Researcher: The surface this nanobody covers on a plasmid stabilization protein from Pseudomonadota spans a helix, the loop after it and neighbouring arginine-rich strands.

The target sequence is: MTSVELGRGAIDDLDRITDFLMAHDADNAVERKDELLDALRVLTYAPEIGRRAGTGTRELVVGRAARGYVVRYRYVPRADVAVVISIRHQRESR

The starting nanobody is: QVQLVESGGGLVQPGGSLRLSCAASGFTFASYSRLSLGWFRQAPGQGLEAVAAISQKGDEAYYADSVKGRFTISRDNSKNTLYLQMNSLRAEDTAVYYCAAGYTDEDDPDESAQYWGQGTLVTVSS

Backbone model:
Amino acid sequence: MTSVELGRGAIDDLDRITDFLMAHDADNAVERKDELLDALRVLTYAPEIGRRAGTGTRELVVGRAARGYVVRYRYVPRADVAVVISIRHQRESR
Amino acid sequence: QVQLVESGGGLVQPGGSLRLSCAASGFTFASYSRLSLGWFRQAPGQGLEAVAAISQKGDEAYYADSVKGRFTISRDNSKNTLYLQMNSLRAEDTAVYYCAAGYTDEDDPDESAQYWGQGTLVTVSS
Repeated sequence: MTSVELGRGAIDDLDRITDFLMAHDADNAVERKDELLDALRVLTYAPEIGRRAGTGTRELVVGRAARGYVVRYRYVPRADVAVVISIRHQRESR
Repeated sequence: QVQLVESGGGLVQPGGSLRLSCAASGFTFASYSRLSLGWFRQAPGQGLEAVAAISQKGDEAYYADSVKGRFTISRDNSKNTLYLQMNSLRAEDTAVYYCAAGYTDEDDPDESAQYWGQGTLVTVSS
């Protein structure tokens, strides 16, 4: 199975997302963060399923509706690793 | 020429079941050591959501939280077909469902490809 690793940018994005959730939906913040992290597991099974988003990068939407996140990642076939570069809420500006 | 063709969509009442099929032609699932297979859906006005994905061996699967416990992904390499069994359907499952396949050639990165089917509409309403 493919390893999924979080790059520095993705870790920073998760911290921002967590802060936003705590500020706006504190009662559910931990559960929503856990749902996001669990959704990244799609890449352990299908790392090449994301649509091309640029040279060497792919994008994948995980979650649904108001809790949808766009995950940008790079798949490194020789190492069998998906490196998550960034995570943004579906409604965030580009 | 590579094609993915979805079938099995339609109208169903809440609580009902549908089985989607995705028949592949122009390549065989078994020919690739690194082939990504999955189902995606897009509801009106929404982005594309990953619904389920299956490991190369077919022994492990990812499911979105919204479908976990209700949907089952499977693959049949002998029929070159990917399946999605959808049970206990809800109105929020209404969407166009797409089959997708992707790979990256380690020796020739420019031979990376993704293929998508045309989609099959699933409508869940009373």

Modeller: Every structure and binding change here is a computed prediction, not an observation. Numbering runs sequentially along each chain, without an antibody scheme. Each step is compared with the parent sequence, the best design so far.

Researcher: Is S36R, in CDR1, a gain, a loss or neutral for binding?

Modeller: A predicted loss. Serine nestles against target A46, E48 and I49 and hydrogen-bonds to the E48 backbone. The variant cannot be placed reliably, so crowding by the longer arginine is only an inference.

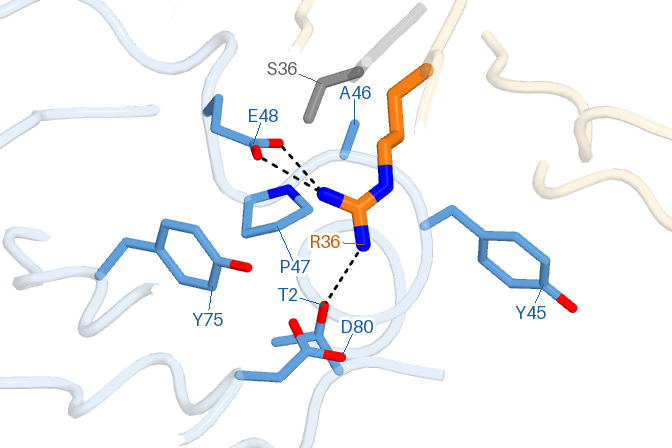
S36R near target A46 and E48, with the old side chain gray, the new one orange and target residues blue. These views use one predicted model apiece and draw its polar contacts as dashes; the text follows the consensus of the predictions, so the two can differ.

Researcher: Does E106L, in CDR3, leave binding increased, decreased or unchanged?

Modeller: Greatly decreased, by prediction. Glutamate rests against target P77. Leucine might seem a suitable partner for proline, but there is no dependable structure of the variant to explain the drop.

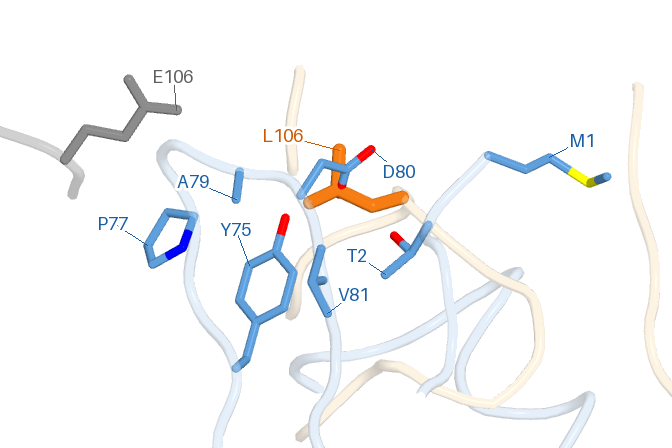
E106L laid onto the earlier design's pose, near target Y75, P77 and D80.

Researcher: If the parent sequence acquires G58S in CDR2, which way does binding move?

Modeller: Upward, the prediction says, and G58S is carried forward. Neither residue keeps a stable target contact. Elsewhere, binder S112 gains a hydrogen bond to target R52, while binder A100 leaves target I49. Serine may act indirectly by restricting the loop's flexibility.

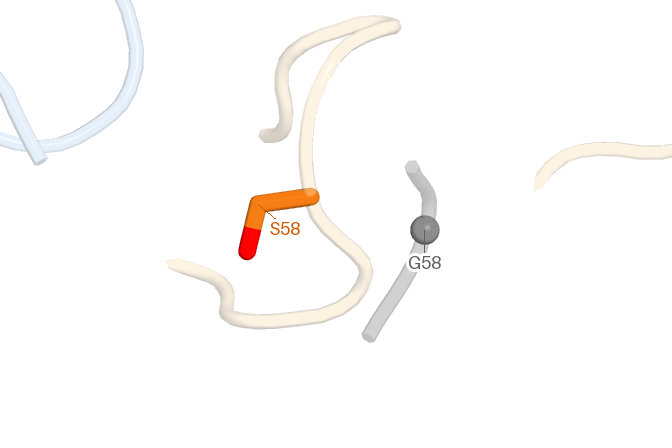
G58S with the old binder laid onto the new pose and no target residue close enough to draw.

Researcher: How would you label S112Y, in CDR3?

Modeller: A predicted gain, and it joins the parent sequence. Serine hydrogen-bonds to target R52. Tyrosine lies against target R52, G56 and R58 and hydrogen-bonds to the backbone of G54 and T57. Its ring probably covers surface that serine cannot reach.

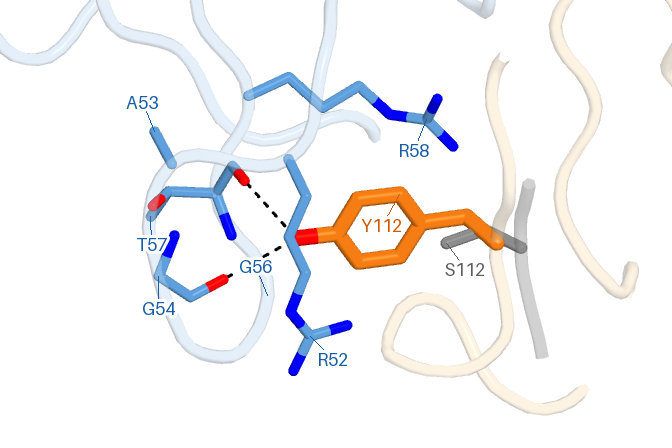
S112Y among target R52, G54, G56, T57 and R58.

Researcher: How would you classify the effect of Q114D, also in CDR3?

Modeller: Predicted binding is greatly increased, so this replacement stays. Glutamine touches target G50 and R51 and hydrogen-bonds to the I49 backbone. Aspartate sits against target R51 and R52, forming a salt bridge with R52 and a hydrogen bond to its backbone. Negative charge plausibly suits this basic strand.

Other contacts shift too. Binder R34 gains a salt bridge to target D80, the binder's A113 backbone bonds to target R58, and binder Y112 takes over from D110 in bonding to the target's G56 backbone.

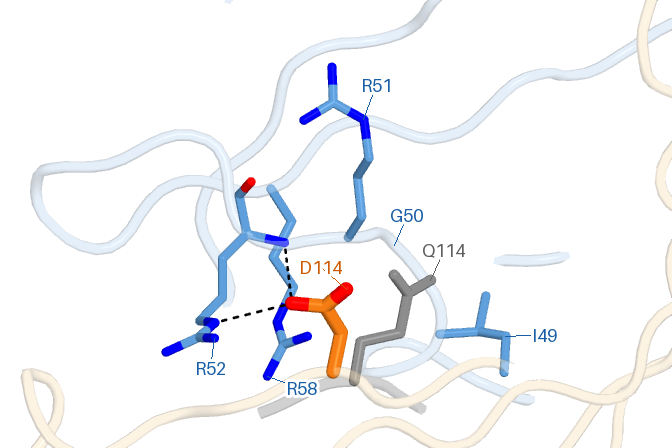
Q114D beside target I49, G50, R51 and R52.

Researcher: Where would T104I, in CDR3, move binding?

Modeller: Probably nowhere; the prediction is flat, and threonine stays. Isoleucine keeps the contact with target Y75 and P77 but loses the hydrogen bond to R58, which therefore seems dispensable.

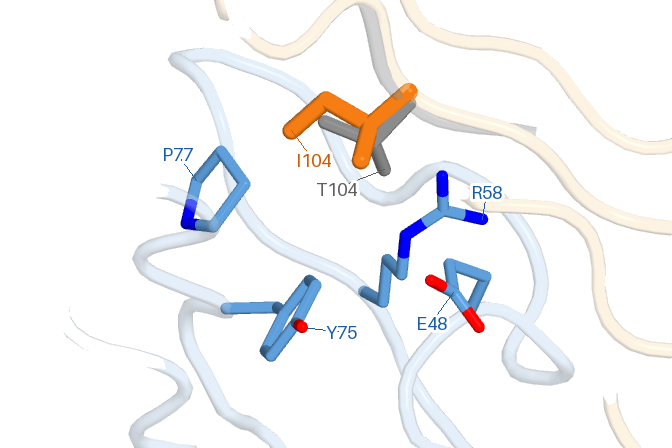
T104I near target R58, Y75 and P77.

Researcher: Is Y62F, in CDR2, a gain, a loss or neutral?

Modeller: Neutral as modelled, and not adopted. Both rings lie against R41, V42 and Y45 on the target helix, suggesting that the hydroxyl adds little.

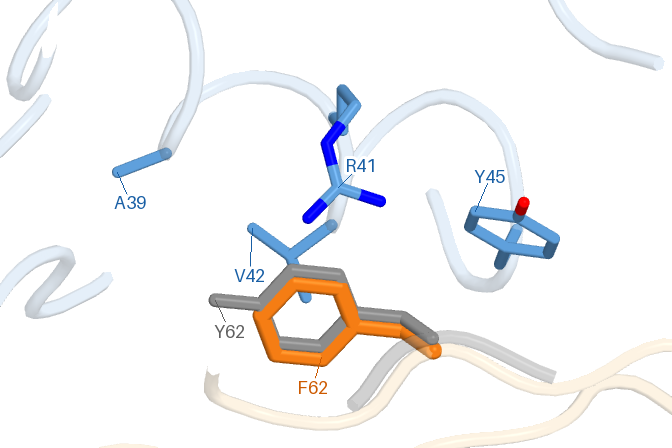
Y62F against target R41, V42 and Y45.

Researcher: Does neighbouring A61W increase binding, decrease it or leave it unchanged?

Modeller: It decreases predicted binding. Alanine and tryptophan both only graze target Y45. The binder's A113 backbone loses its bond to target R58, but the local contacts offer no explanation.

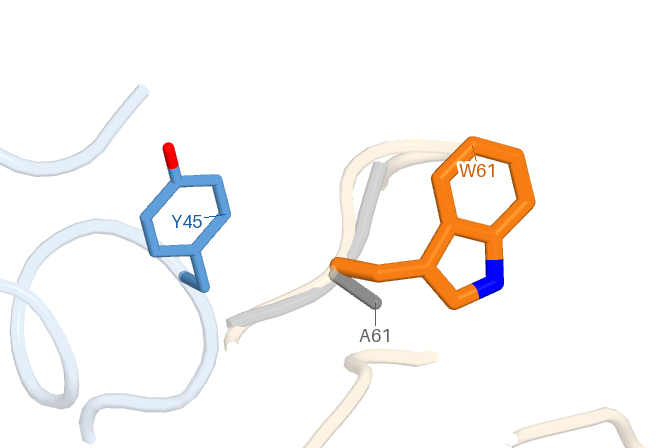
A61W beside target Y45.

Researcher: Suppose the parent sequence acquires G102S in CDR3. Which way does binding go?

Modeller: Sharply downward, by prediction. Glycine skims target E48 and R58, whereas serine presses on E48 and I49 and bonds to the E48 backbone. However, binder A113 loses its bond to target R58, and binder D114 its salt bridge to target R52. Even a small side chain may displace the loop.

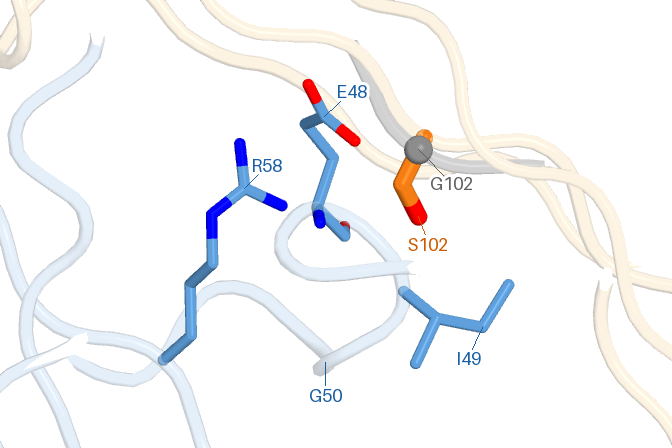
G102S near target E48, I49 and R58.

Researcher: What label does A61F, in CDR2, get?

Modeller: A large predicted loss. Like alanine, phenylalanine hardly reaches target Y45. The bond from binder A113 to target R58 disappears, as with tryptophan, leaving the steeper drop unexplained.

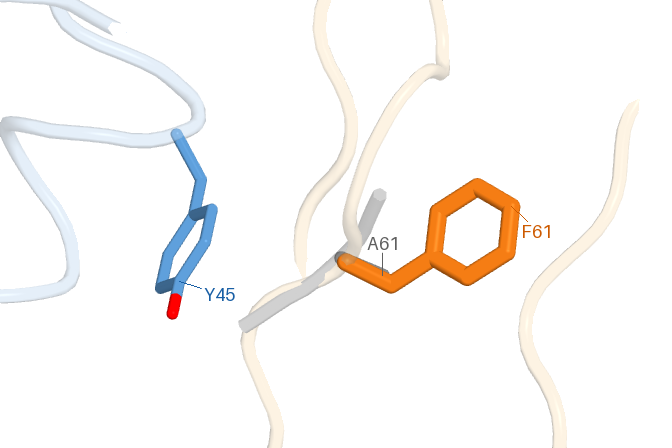
A61F beside target Y45.

Researcher: And how would you classify A61D?

Modeller: Computed binding is greatly decreased, although the contact with target Y45 remains marginal. Since aromatic and acidic replacements both do worse, alanine may suit the binder's own local structure.

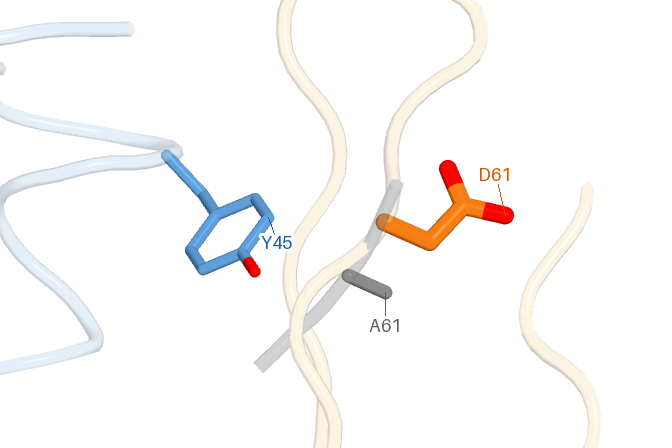
A61D beside target Y45.

Researcher: Which direction would binding take with A113D, in CDR3?

Modeller: It is expected to stay level, so alanine remains. The backbone bond to target R58 goes, and aspartate only brushes R52 and R58. Binder D114 also loses its salt bridge to target R52. Either the added negative charge compensates, or those bonds alone do not account for the earlier drops.

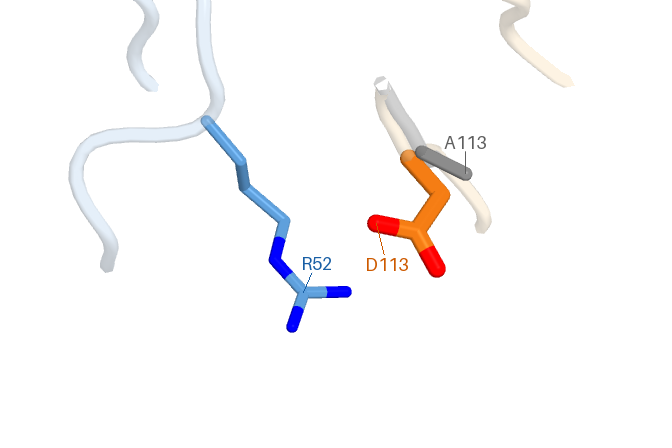
A113D near target R52.

Researcher: Gain, loss or neutral for I54T, in CDR2?

Modeller: Neutral in the prediction, and not kept. Both side chains have only glancing contact with target Y45 and A46, so the added polarity probably matters little.

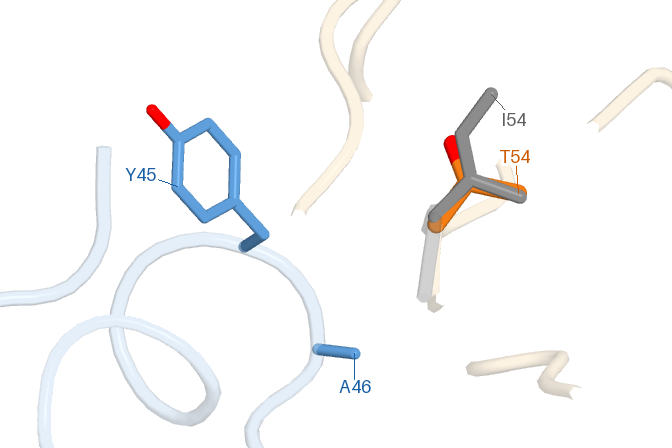
I54T near target Y45 and A46.

Researcher: Is binding increased, decreased or unchanged with Y112P, in CDR3?

Modeller: About unchanged as computed, so tyrosine stays. Proline lacks tyrosine's hydrogen bonds but still fits against target R52, G56 and R58. That fit may be what counts, though contacts also trade elsewhere: binder T104 gains bonds to target E48, while binder R34 loses those to target Y75 and P77.

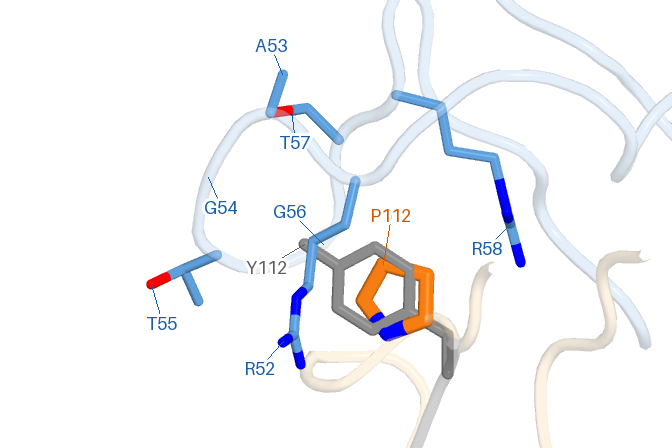
Y112P among target R52, G56 and R58.

Researcher: If the parent sequence takes Y112W instead, where does binding move?

Modeller: Downward, by prediction. Tryptophan still meets target R52 and R58, but loses G56, T57 and tyrosine's hydrogen bonds. Binder A113 also loses its bond to target R58, and binder D114 its salt bridge. The larger ring may fit this turn poorly.

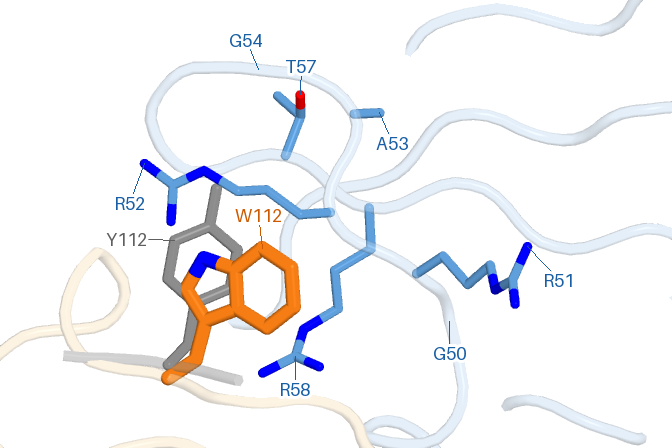
Y112W near target R52, T57 and R58.

Researcher: How would you label G38F, in CDR1?

Modeller: A large predicted loss. Glycine scarcely meets target I49, while phenylalanine presses against E48 and I49. Binder S36 loses its hold on target I49 and the E48 backbone, and binder R34 its bond to target P77. The ring probably pushes these binder residues out of place.

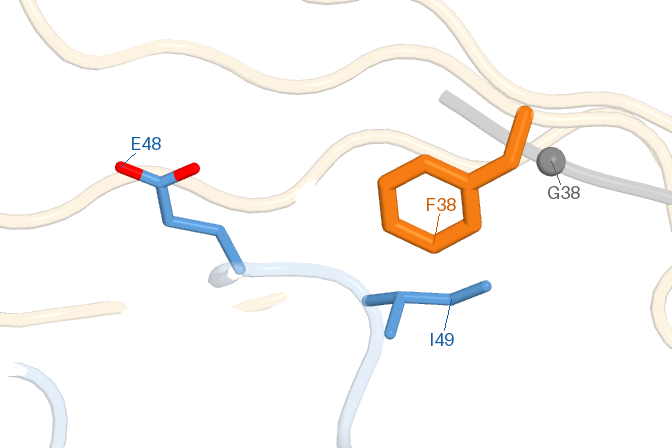
G38F against target E48 and I49.

Researcher: How would you classify Y112L, in CDR3?

Modeller: Predicted binding is essentially unchanged, and tyrosine is retained. Leucine gives up the hydrogen bonds but, like proline, covers target R52, G56 and R58. Serine and tryptophan do not cover that whole patch, which suggests that shape matters most here.

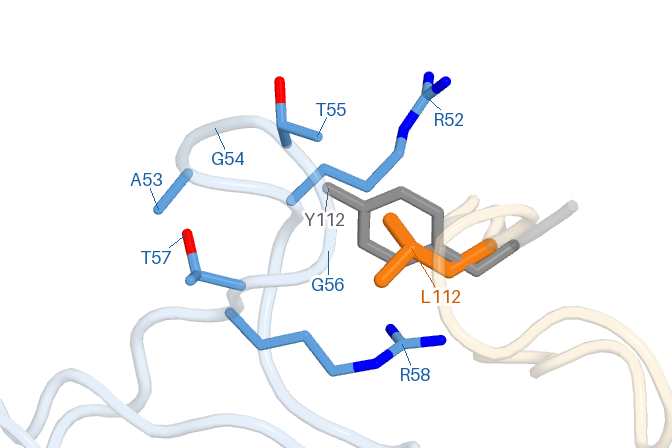
Y112L among target R52, G56 and R58.

Researcher: Which design ranks highest overall?

Modeller: G58S/S112Y/Q114D, with a confidently modelled interface and far better predicted binding than the start.

Its sequence is: QVQLVESGGGLVQPGGSLRLSCAASGFTFASYSRLSLGWFRQAPGQGLEAVAAISQKSDEAYYADSVKGRFTISRDNSKNTLYLQMNSLRAEDTAVYYCAAGYTDEDDPDEYADYWGQGTLVTVSS

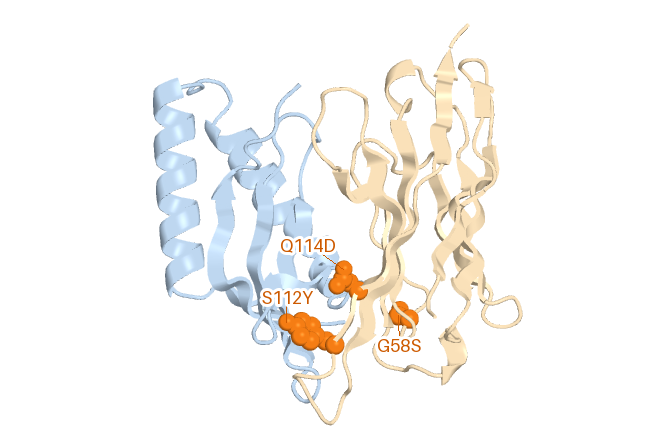
The whole final complex, with the target pale blue, the binder pale orange and the G58S/S112Y/Q114D side chains as orange spheres.

Researcher: What does this target want from a binder?

Modeller: The predictions favor a CDR3 that complements the arginine-rich strands, with aspartate at binder position 114 facing target R52, and tyrosine, leucine or proline at binder position 112 covering target R52, G56 and R58. In CDR2, either tyrosine or phenylalanine at 62 serves against the target helix, and serine is preferred to glycine at 58. The modelled interface also pairs binder R34 and K57 with target D80, and hydrophobic binder F40 with target I49 and L60, though no step tests these.

The predictions also favor keeping binder S36, G38, A61 and G102 small, retaining E106 over leucine, and avoiding tryptophan at 112. Added bulk at the two glycines makes new contacts, yet comes with lost ones elsewhere and much weaker predicted binding.